The target was a DUF718 domain protein from sordariomyceta: MWQNTSSSSPSSPANAQNRPVSSAPSYRLKNQGRRVAQIVKLKPECVEQYKECHRRVWPEVLKQIKHCNIEDYSIFHDPETNILFGSFKYVGYDLAGDMERMRENPRVQEWWRMTDSYQESFVEGAKSSSDGEPAWWKGLQEVFYTP

The starting binder was a nanobody: EVQLVESGGGLVQPGGSLRLSCAASGRKIRWIDLAWYRQAPGKGRELVAGIDFNGNTEYADSVKGRFTISRDNAKNTLYLQMNSLRPEDTAVYYCVAAKYSGGLESFDSEEGIAYWGQGTLVTVSS

The site spanned a strand bearing target Arg34 and Val36, a helix bearing target Leu95, Ala96 and Met99, and the neighbouring loops. Binder Trp31 and Phe53 covered its hydrophobic centre. Around them, binder Arg27 paired with target Asp94 and Glu100, binder Arg30 with target Glu133, and binder Asp33 and Asp52 with target Arg34. Numbering is sequential along each chain and follows no antibody scheme.

Every structure and binding verdict here came from computation, not experiment. Each step mutated the best design so far, called the template.

Step 1 grafted arginine in place of Glu105 and serine in place of Asp108 onto the starting binder, leaving its predicted grip about the same. Neither CDR3 residue had touched the target steadily, and the new arginine only grazed target Gln32. Both acids appeared dispensable in this pose, and the template stayed as it was.

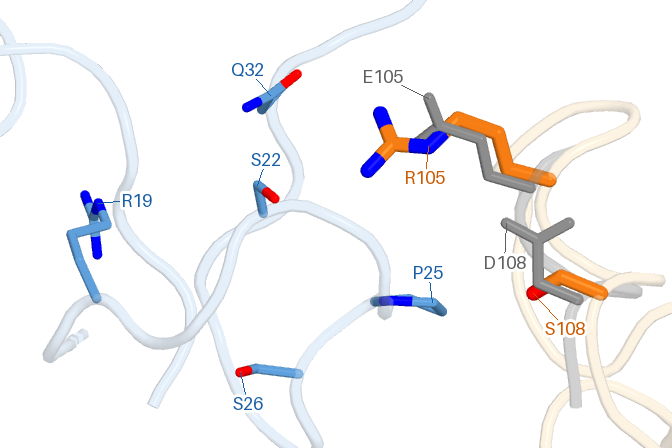
Arginine in place of Glu105 and serine in place of Asp108 near target Ser26 and Gln32, with old side chains gray, new ones orange and target residues blue. Each close-up shows one of several predicted models, with close polar atoms joined by dashes; the text follows the consensus of the predictions, so the two can differ.

Step 2, with aspartate in place of Trp31 and leucine in place of Lys99, was compared with the template and predicted to bind far worse. No reliable pose emerged. In CDR1, Trp31 had rested on target Val36, Leu95, Ala96 and Met99, whereas Lys99 in CDR3 had only brushed target Tyr93. Exchanging a large ring for a small acid on a hydrophobic patch was the likelier cause.

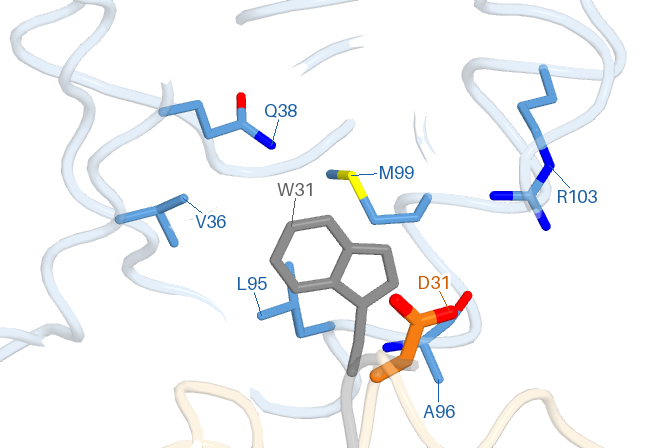
Aspartate in place of Trp31, overlaid on the earlier pose beside target Val36, Leu95, Ala96 and Met99.

The step 3 variant, with leucine in place of Gly102 and tyrosine in place of Ser109, showed better predicted binding. From CDR3, the leucine lightly touched target Trp2, Arg34 and Tyr93, where glycine had reached only the arginine. The tyrosine found no steady partner, and binder Asn56 lost its hydrogen bond to target Gln141 as the pose moved. Added nonpolar surface may have helped. Both mutations entered the template.

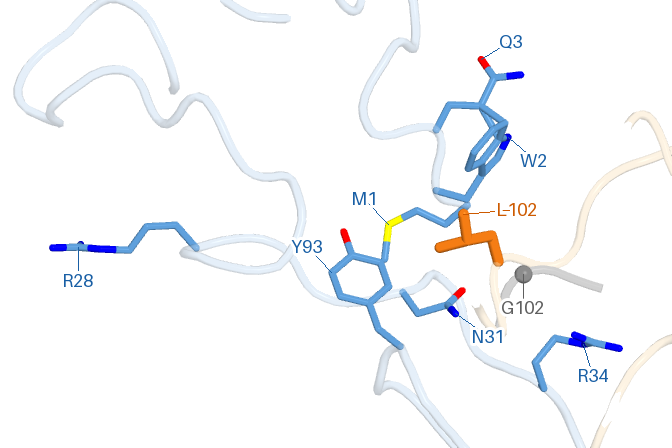
Leucine in place of Gly102, with target Trp2, Arg34 and Tyr93.

In step 4, putting leucine in place of Arg30 and glycine in place of Asp33 greatly loosened the predicted grip. The binder could no longer be placed with confidence. These CDR1 residues had faced opposite charges, Arg30 lying against target Glu133 and Asp33 forming a salt bridge with target Arg34. Losing that complementarity probably mattered, although the two effects could not be separated.

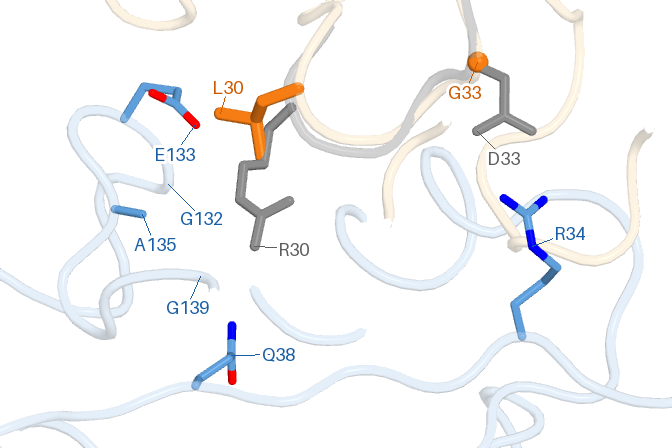
Leucine in place of Arg30 and glycine in place of Asp33, overlaid on the earlier pose near target Arg34 and Glu133.

Step 5 put serine in place of Lys28 and arginine in place of Leu102, and its computed binding was judged about equal to the template's. The CDR1 serine retained a glancing contact with target Glu133. The arginine gave up leucine's light contacts and approached the like charge of target Arg28, while binder Ser101 lost a hydrogen bond to target Tyr93. The contacts did not explain why this cost so little. Neither mutation was kept.

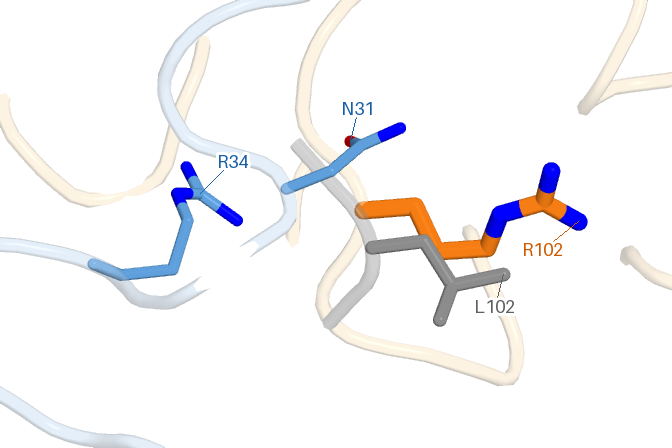
Arginine in place of Leu102 near target Asn31 and Arg34, with the old binder overlaid on the new pose.

With serine in place of Asp52, threonine in place of Asp108 and asparagine in place of Gly112, step 6 showed better modelled binding. Position 52 in CDR2 only skimmed target Arg34 before and after, and neither CDR3 position held a steady contact. The benefit may have been indirect: the pose shifted, bringing binder Leu47 and Glu58 against target Trp2 and binder Leu102 against target Asn31, though binder Asn54 lost its hydrogen bond to target Arg35. All three mutations were carried forward.

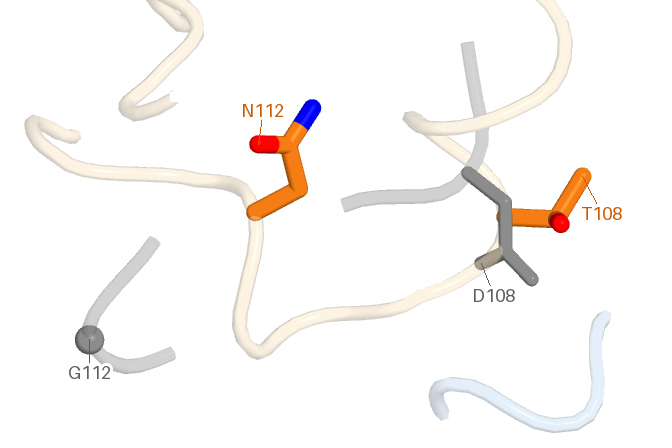
Threonine in place of Asp108 and asparagine in place of Gly112, with the old binder overlaid on the new pose and no target residue close enough to draw.

Grafting on glutamine in place of Arg27 and aspartate in place of Asn54 in step 7 sharply weakened the predicted hold. The salt bridges from Arg27 to target Asp94 and Glu100 gave way to faint contacts with target Ala96 and Gly97. The CDR2 aspartate gained a salt bridge to target Arg34, but binder Ser101 lost its backbone pairing with target Tyr93. The new charge pair apparently could not offset the losses.

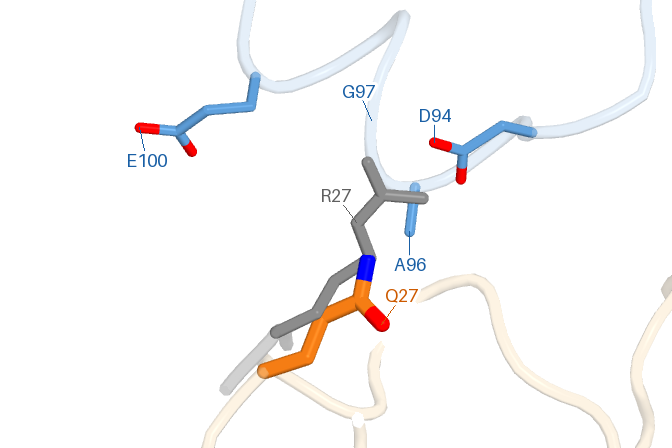
Glutamine in place of Arg27, with target Asp94, Ala96, Gly97 and Glu100.

Step 8, with histidine in place of Asn54 and methionine in place of Glu105, was judged far worse than the template in computed binding. It gave no dependable pose. Asn54 had lightly touched target Arg35, Leu140 and Gln141, and binder Glu105 had grazed target Trp2. The bulkier histidine may have crowded the strand, but such slight contacts did not account for so large a drop.

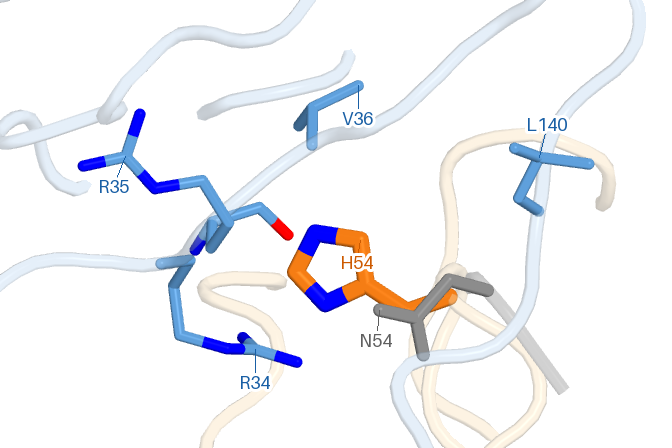
Histidine in place of Asn54, overlaid on the earlier pose near target Arg35 and Leu140.

The step 9 variant, carrying phenylalanine in place of Tyr59 and aspartate in place of Glu110, showed much poorer predicted binding. These conservative mutations in CDR2 and CDR3 removed marginal contacts with target Trp2 and Ser11, respectively. In the shifted pose, however, binder Ser101 lost its hydrogen bonds to the backbone of target Tyr93 and Leu95. That loss plausibly outweighed the new contacts made by its neighbours in the loop.

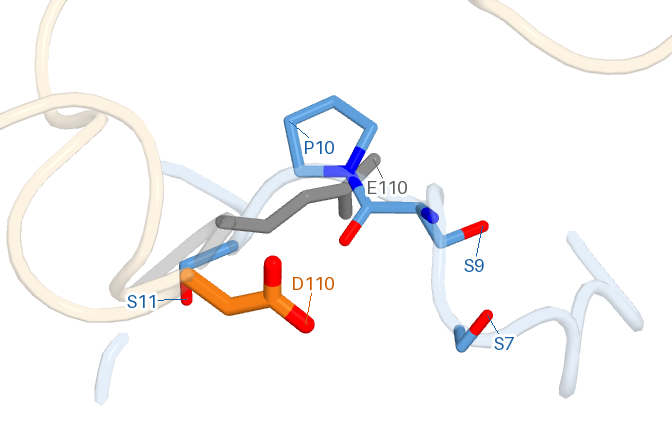
Aspartate in place of Glu110 near target Pro10 and Ser11, with the old binder overlaid on the new pose.

In step 10, introducing asparagine in place of Asp33 and arginine in place of Ser101 left the expected grip far weaker. No trustworthy pose was found. Asparagine lacked the charge that had paired with target Arg34, and arginine was probably too long for the space where serine had hydrogen-bonded to the backbone of target Tyr93 and Leu95. Either mutation might have sufficed.

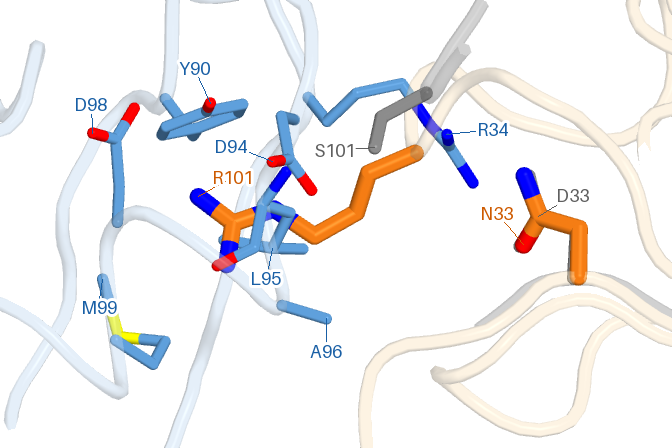
Arginine in place of Ser101 and asparagine in place of Asp33, overlaid on the earlier pose near target Arg34, Tyr90 and Leu95.

Step 11 combined asparagine in place of Arg27, phenylalanine in place of Tyr100 and threonine in place of Glu111, and its modelled binding was judged worse. In CDR3, the phenylalanine stayed against target Tyr93 but not Pro25, and the threonine met target Val21. The asparagine made no lasting contact, so the salt bridges to target Asp94 and Glu100 vanished again. Together with step 7, this suggested that position 27 needed its long, positive side chain.

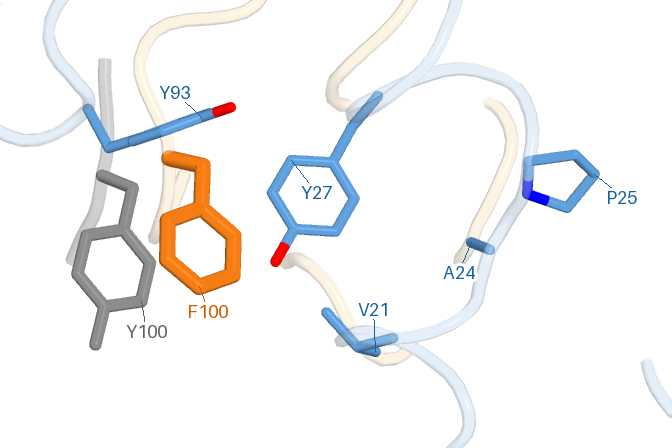
Phenylalanine in place of Tyr100, with target Val21, Pro25 and Tyr93.

The step 12 variant, with alanine in place of Lys28 and phenylalanine in place of both Tyr59 and Tyr100, showed better predicted binding. The alanine lay against target Glu133 as lysine had. Binder Phe59 lost touch with target Trp2, and binder Phe100 only brushed target Ser26 and Tyr93, so the contacts offered no clear reason for the gain. Each phenylalanine had appeared in a poorer variant, which shifted suspicion toward its earlier companions. All three mutations joined the template.

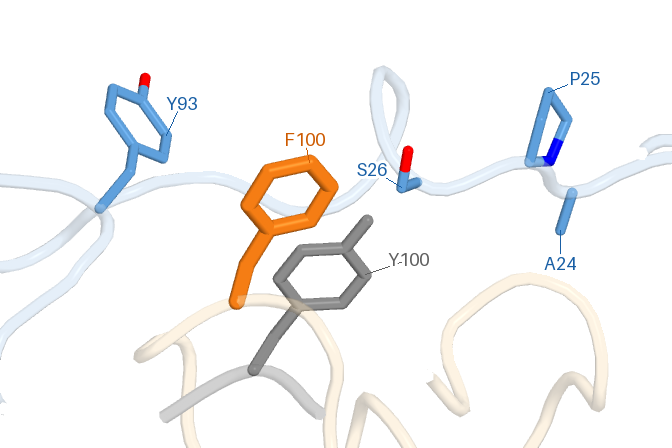
Phenylalanine in place of Tyr100, with target Pro25, Ser26 and Tyr93.

Step 13 grafted on glycine in place of Leu102, arginine in place of Ser106 and serine in place of Tyr109, greatly loosening the modelled grip. By now Leu102 sat against target Leu29, Asn31 and Tyr93, whereas glycine merely grazed target Arg34. The new arginine skimmed target Tyr93, and the serine lost tyrosine's light contacts with target Arg28 and Leu29. Undoing step 3 probably removed useful packing, though the arginine may have contributed.

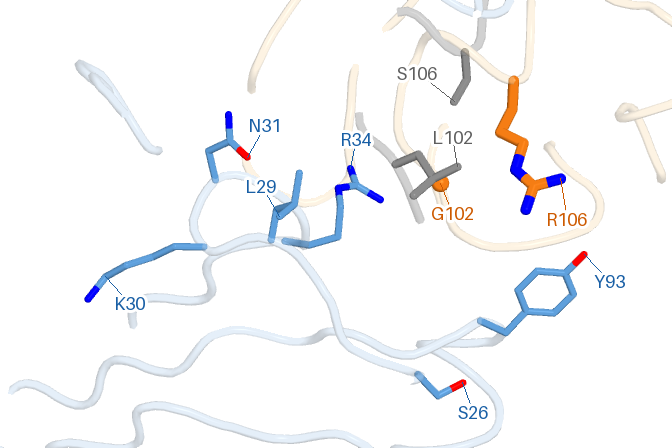
Glycine in place of Leu102 and arginine in place of Ser106, with target Leu29, Asn31, Arg34 and Tyr93.

Step 14, with asparagine in place of Leu102 and leucine in place of Glu111, was set against the template and predicted to bind far worse. Asparagine, similar in size to leucine but polar, kept none of the packing on target Leu29, Asn31 and Tyr93. Binder position 111 lost only a slight contact with target Ser26, making position 102 the likelier source of the decline.

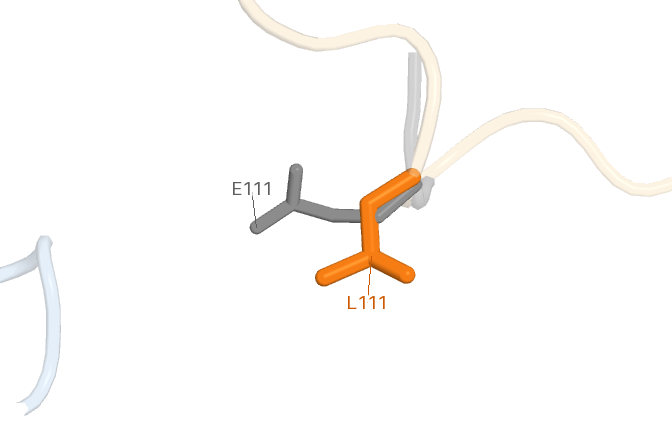
Leucine in place of Glu111, with the old binder overlaid on the new pose and no target residue close enough to draw.

With aspartate in place of Asn54, asparagine in place of Phe100 and tyrosine in place of Leu102, step 15 showed poorer computed binding. The backbone hydrogen bond between Asn54 and target Glu142 was lost, while binder position 100 stayed in faint contact with target Tyr93. The new tyrosine still leaned on target Leu29 and Tyr93, though not Asn31, which may have limited the damage.

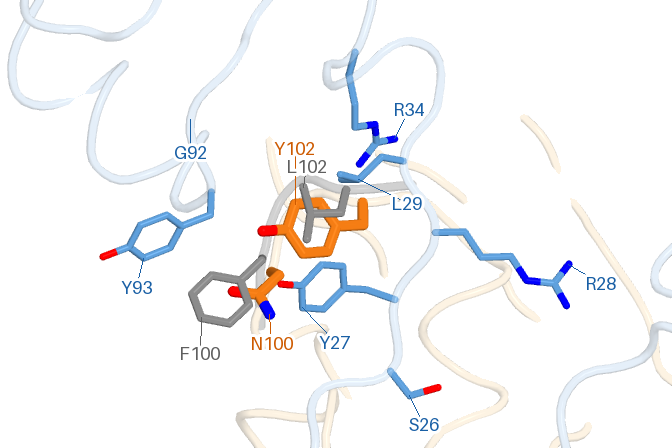
Tyrosine in place of Leu102 and asparagine in place of Phe100, with target Ser26, Leu29 and Tyr93.

In step 16, installing leucine in place of Phe100, phenylalanine in place of Tyr109 and histidine in place of Asn112 severely weakened the predicted hold. The leucine settled against target Tyr93, but the other two positions lost their light contacts around target Leu29, and binder Leu102 came off target Asn31. New contacts from binder Arg30 to target Glu133 and Trp137 did not compensate. The mutations may have unseated CDR3.

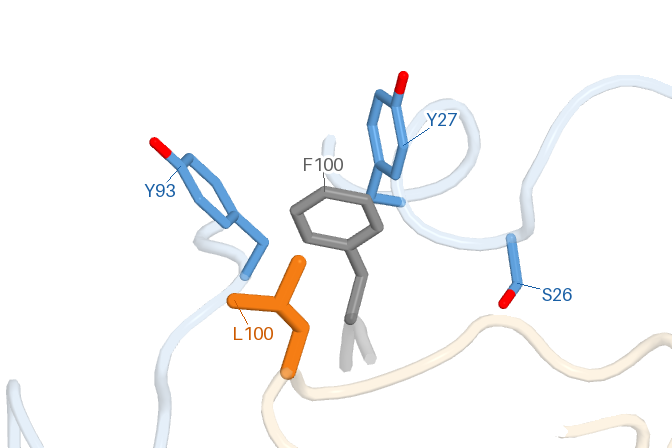
Leucine in place of Phe100, with target Ser26, Tyr27 and Tyr93.

Step 17 put tryptophan in place of Thr108 and alanine in place of Tyr109, and its computed binding was judged worse. Unlike threonine, the tryptophan reached target Trp2, but alanine fell short of target Arg28 and Leu29. Binder Arg30 traded its salt bridge with target Glu133 for packing there and a hydrogen bond to target Trp137. The added aromatic contact apparently did not repay these changes.

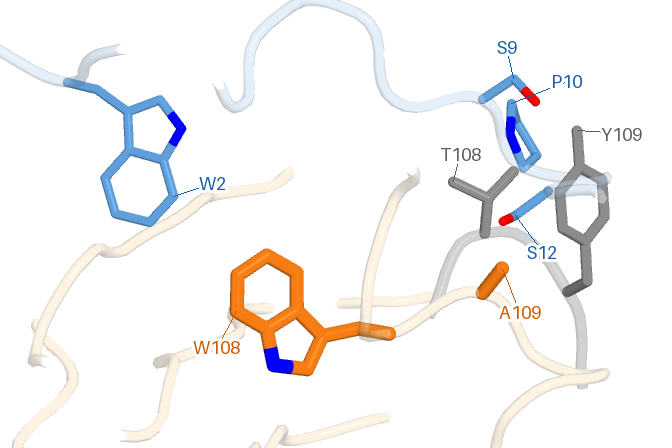
Tryptophan in place of Thr108 and alanine in place of Tyr109 near target Trp2 and Pro10, with the old binder overlaid on the new pose.

The step 18 variant, with glycine in place of Asn56 and methionine in place of Glu105, showed far poorer predicted binding. Its pose could not be settled. In CDR2, Asn56 had only grazed target Glu142, while binder Glu105 now rested on target Leu29. Glycine may have made its loop too flexible. The methionine, shared with step 8, was also suspect, although arginine had been tolerated there in step 1.

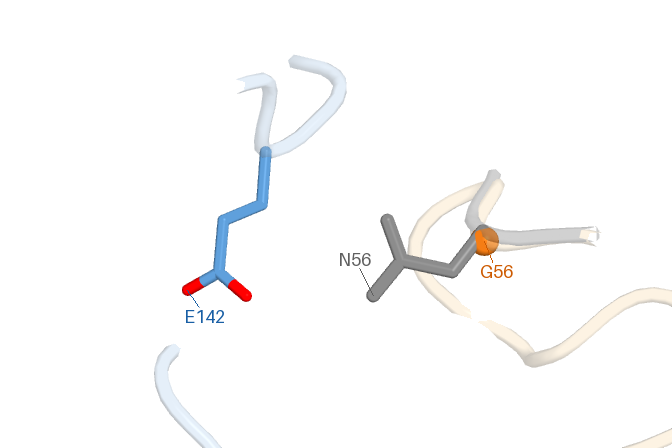
Glycine in place of Asn56, overlaid on the earlier pose near target Glu142.

The best design overall was the template from step 12: EVQLVESGGGLVQPGGSLRLSCAASGRAIRWIDLAWYRQAPGKGRELVAGISFNGNTEFADSVKGRFTISRDNAKNTLYLQMNSLRPEDTAVYYCVAAKFSLGLESFTYEENIAYWGQGTLVTVSS

It carried Leu102 and Tyr109 from step 3, Ser52, Thr108 and Asn112 from step 6, and Ala28, Phe59 and Phe100 from step 12. Its interface was modelled with confidence, and it was predicted to bind far better than the starting nanobody.

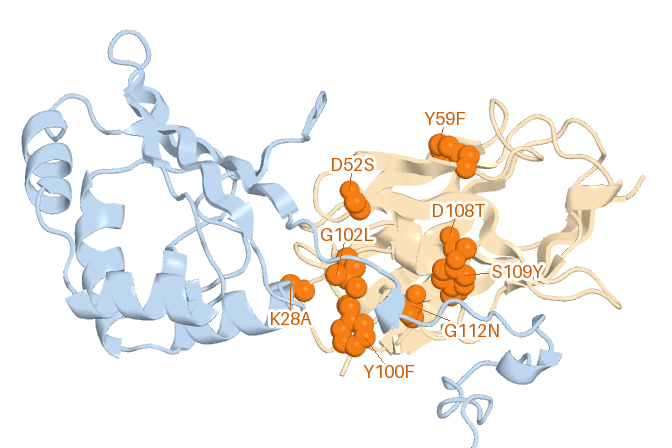
The whole final complex, with the target pale blue, the binder pale orange and side chains that differ from the start as orange spheres.

Because mutations always came in groups, the preferences of single positions remained inferences. The predictions favored an aromatic centre, with binder Trp31 and the never-mutated Phe53 covering target Val36 and Leu95. Around it they favored matched charges: binder Arg27 against target Asp94 and Glu100, binder Asp33 against target Arg34, and binder Arg30 against target Glu133. In CDR3 they favored a small hydrogen-bonding serine at 101 along the backbone of target Tyr93 and Leu95, a hydrophobic leucine at 102 against target Leu29 and Tyr93, and tyrosine at 109 despite its slight contacts. They disfavored variants that put an acid on the hydrophobic centre, neutralized those salt bridges, enlarged binder Ser101, replaced binder Asn54, or placed glycine or asparagine at binder position 102 or methionine at 105.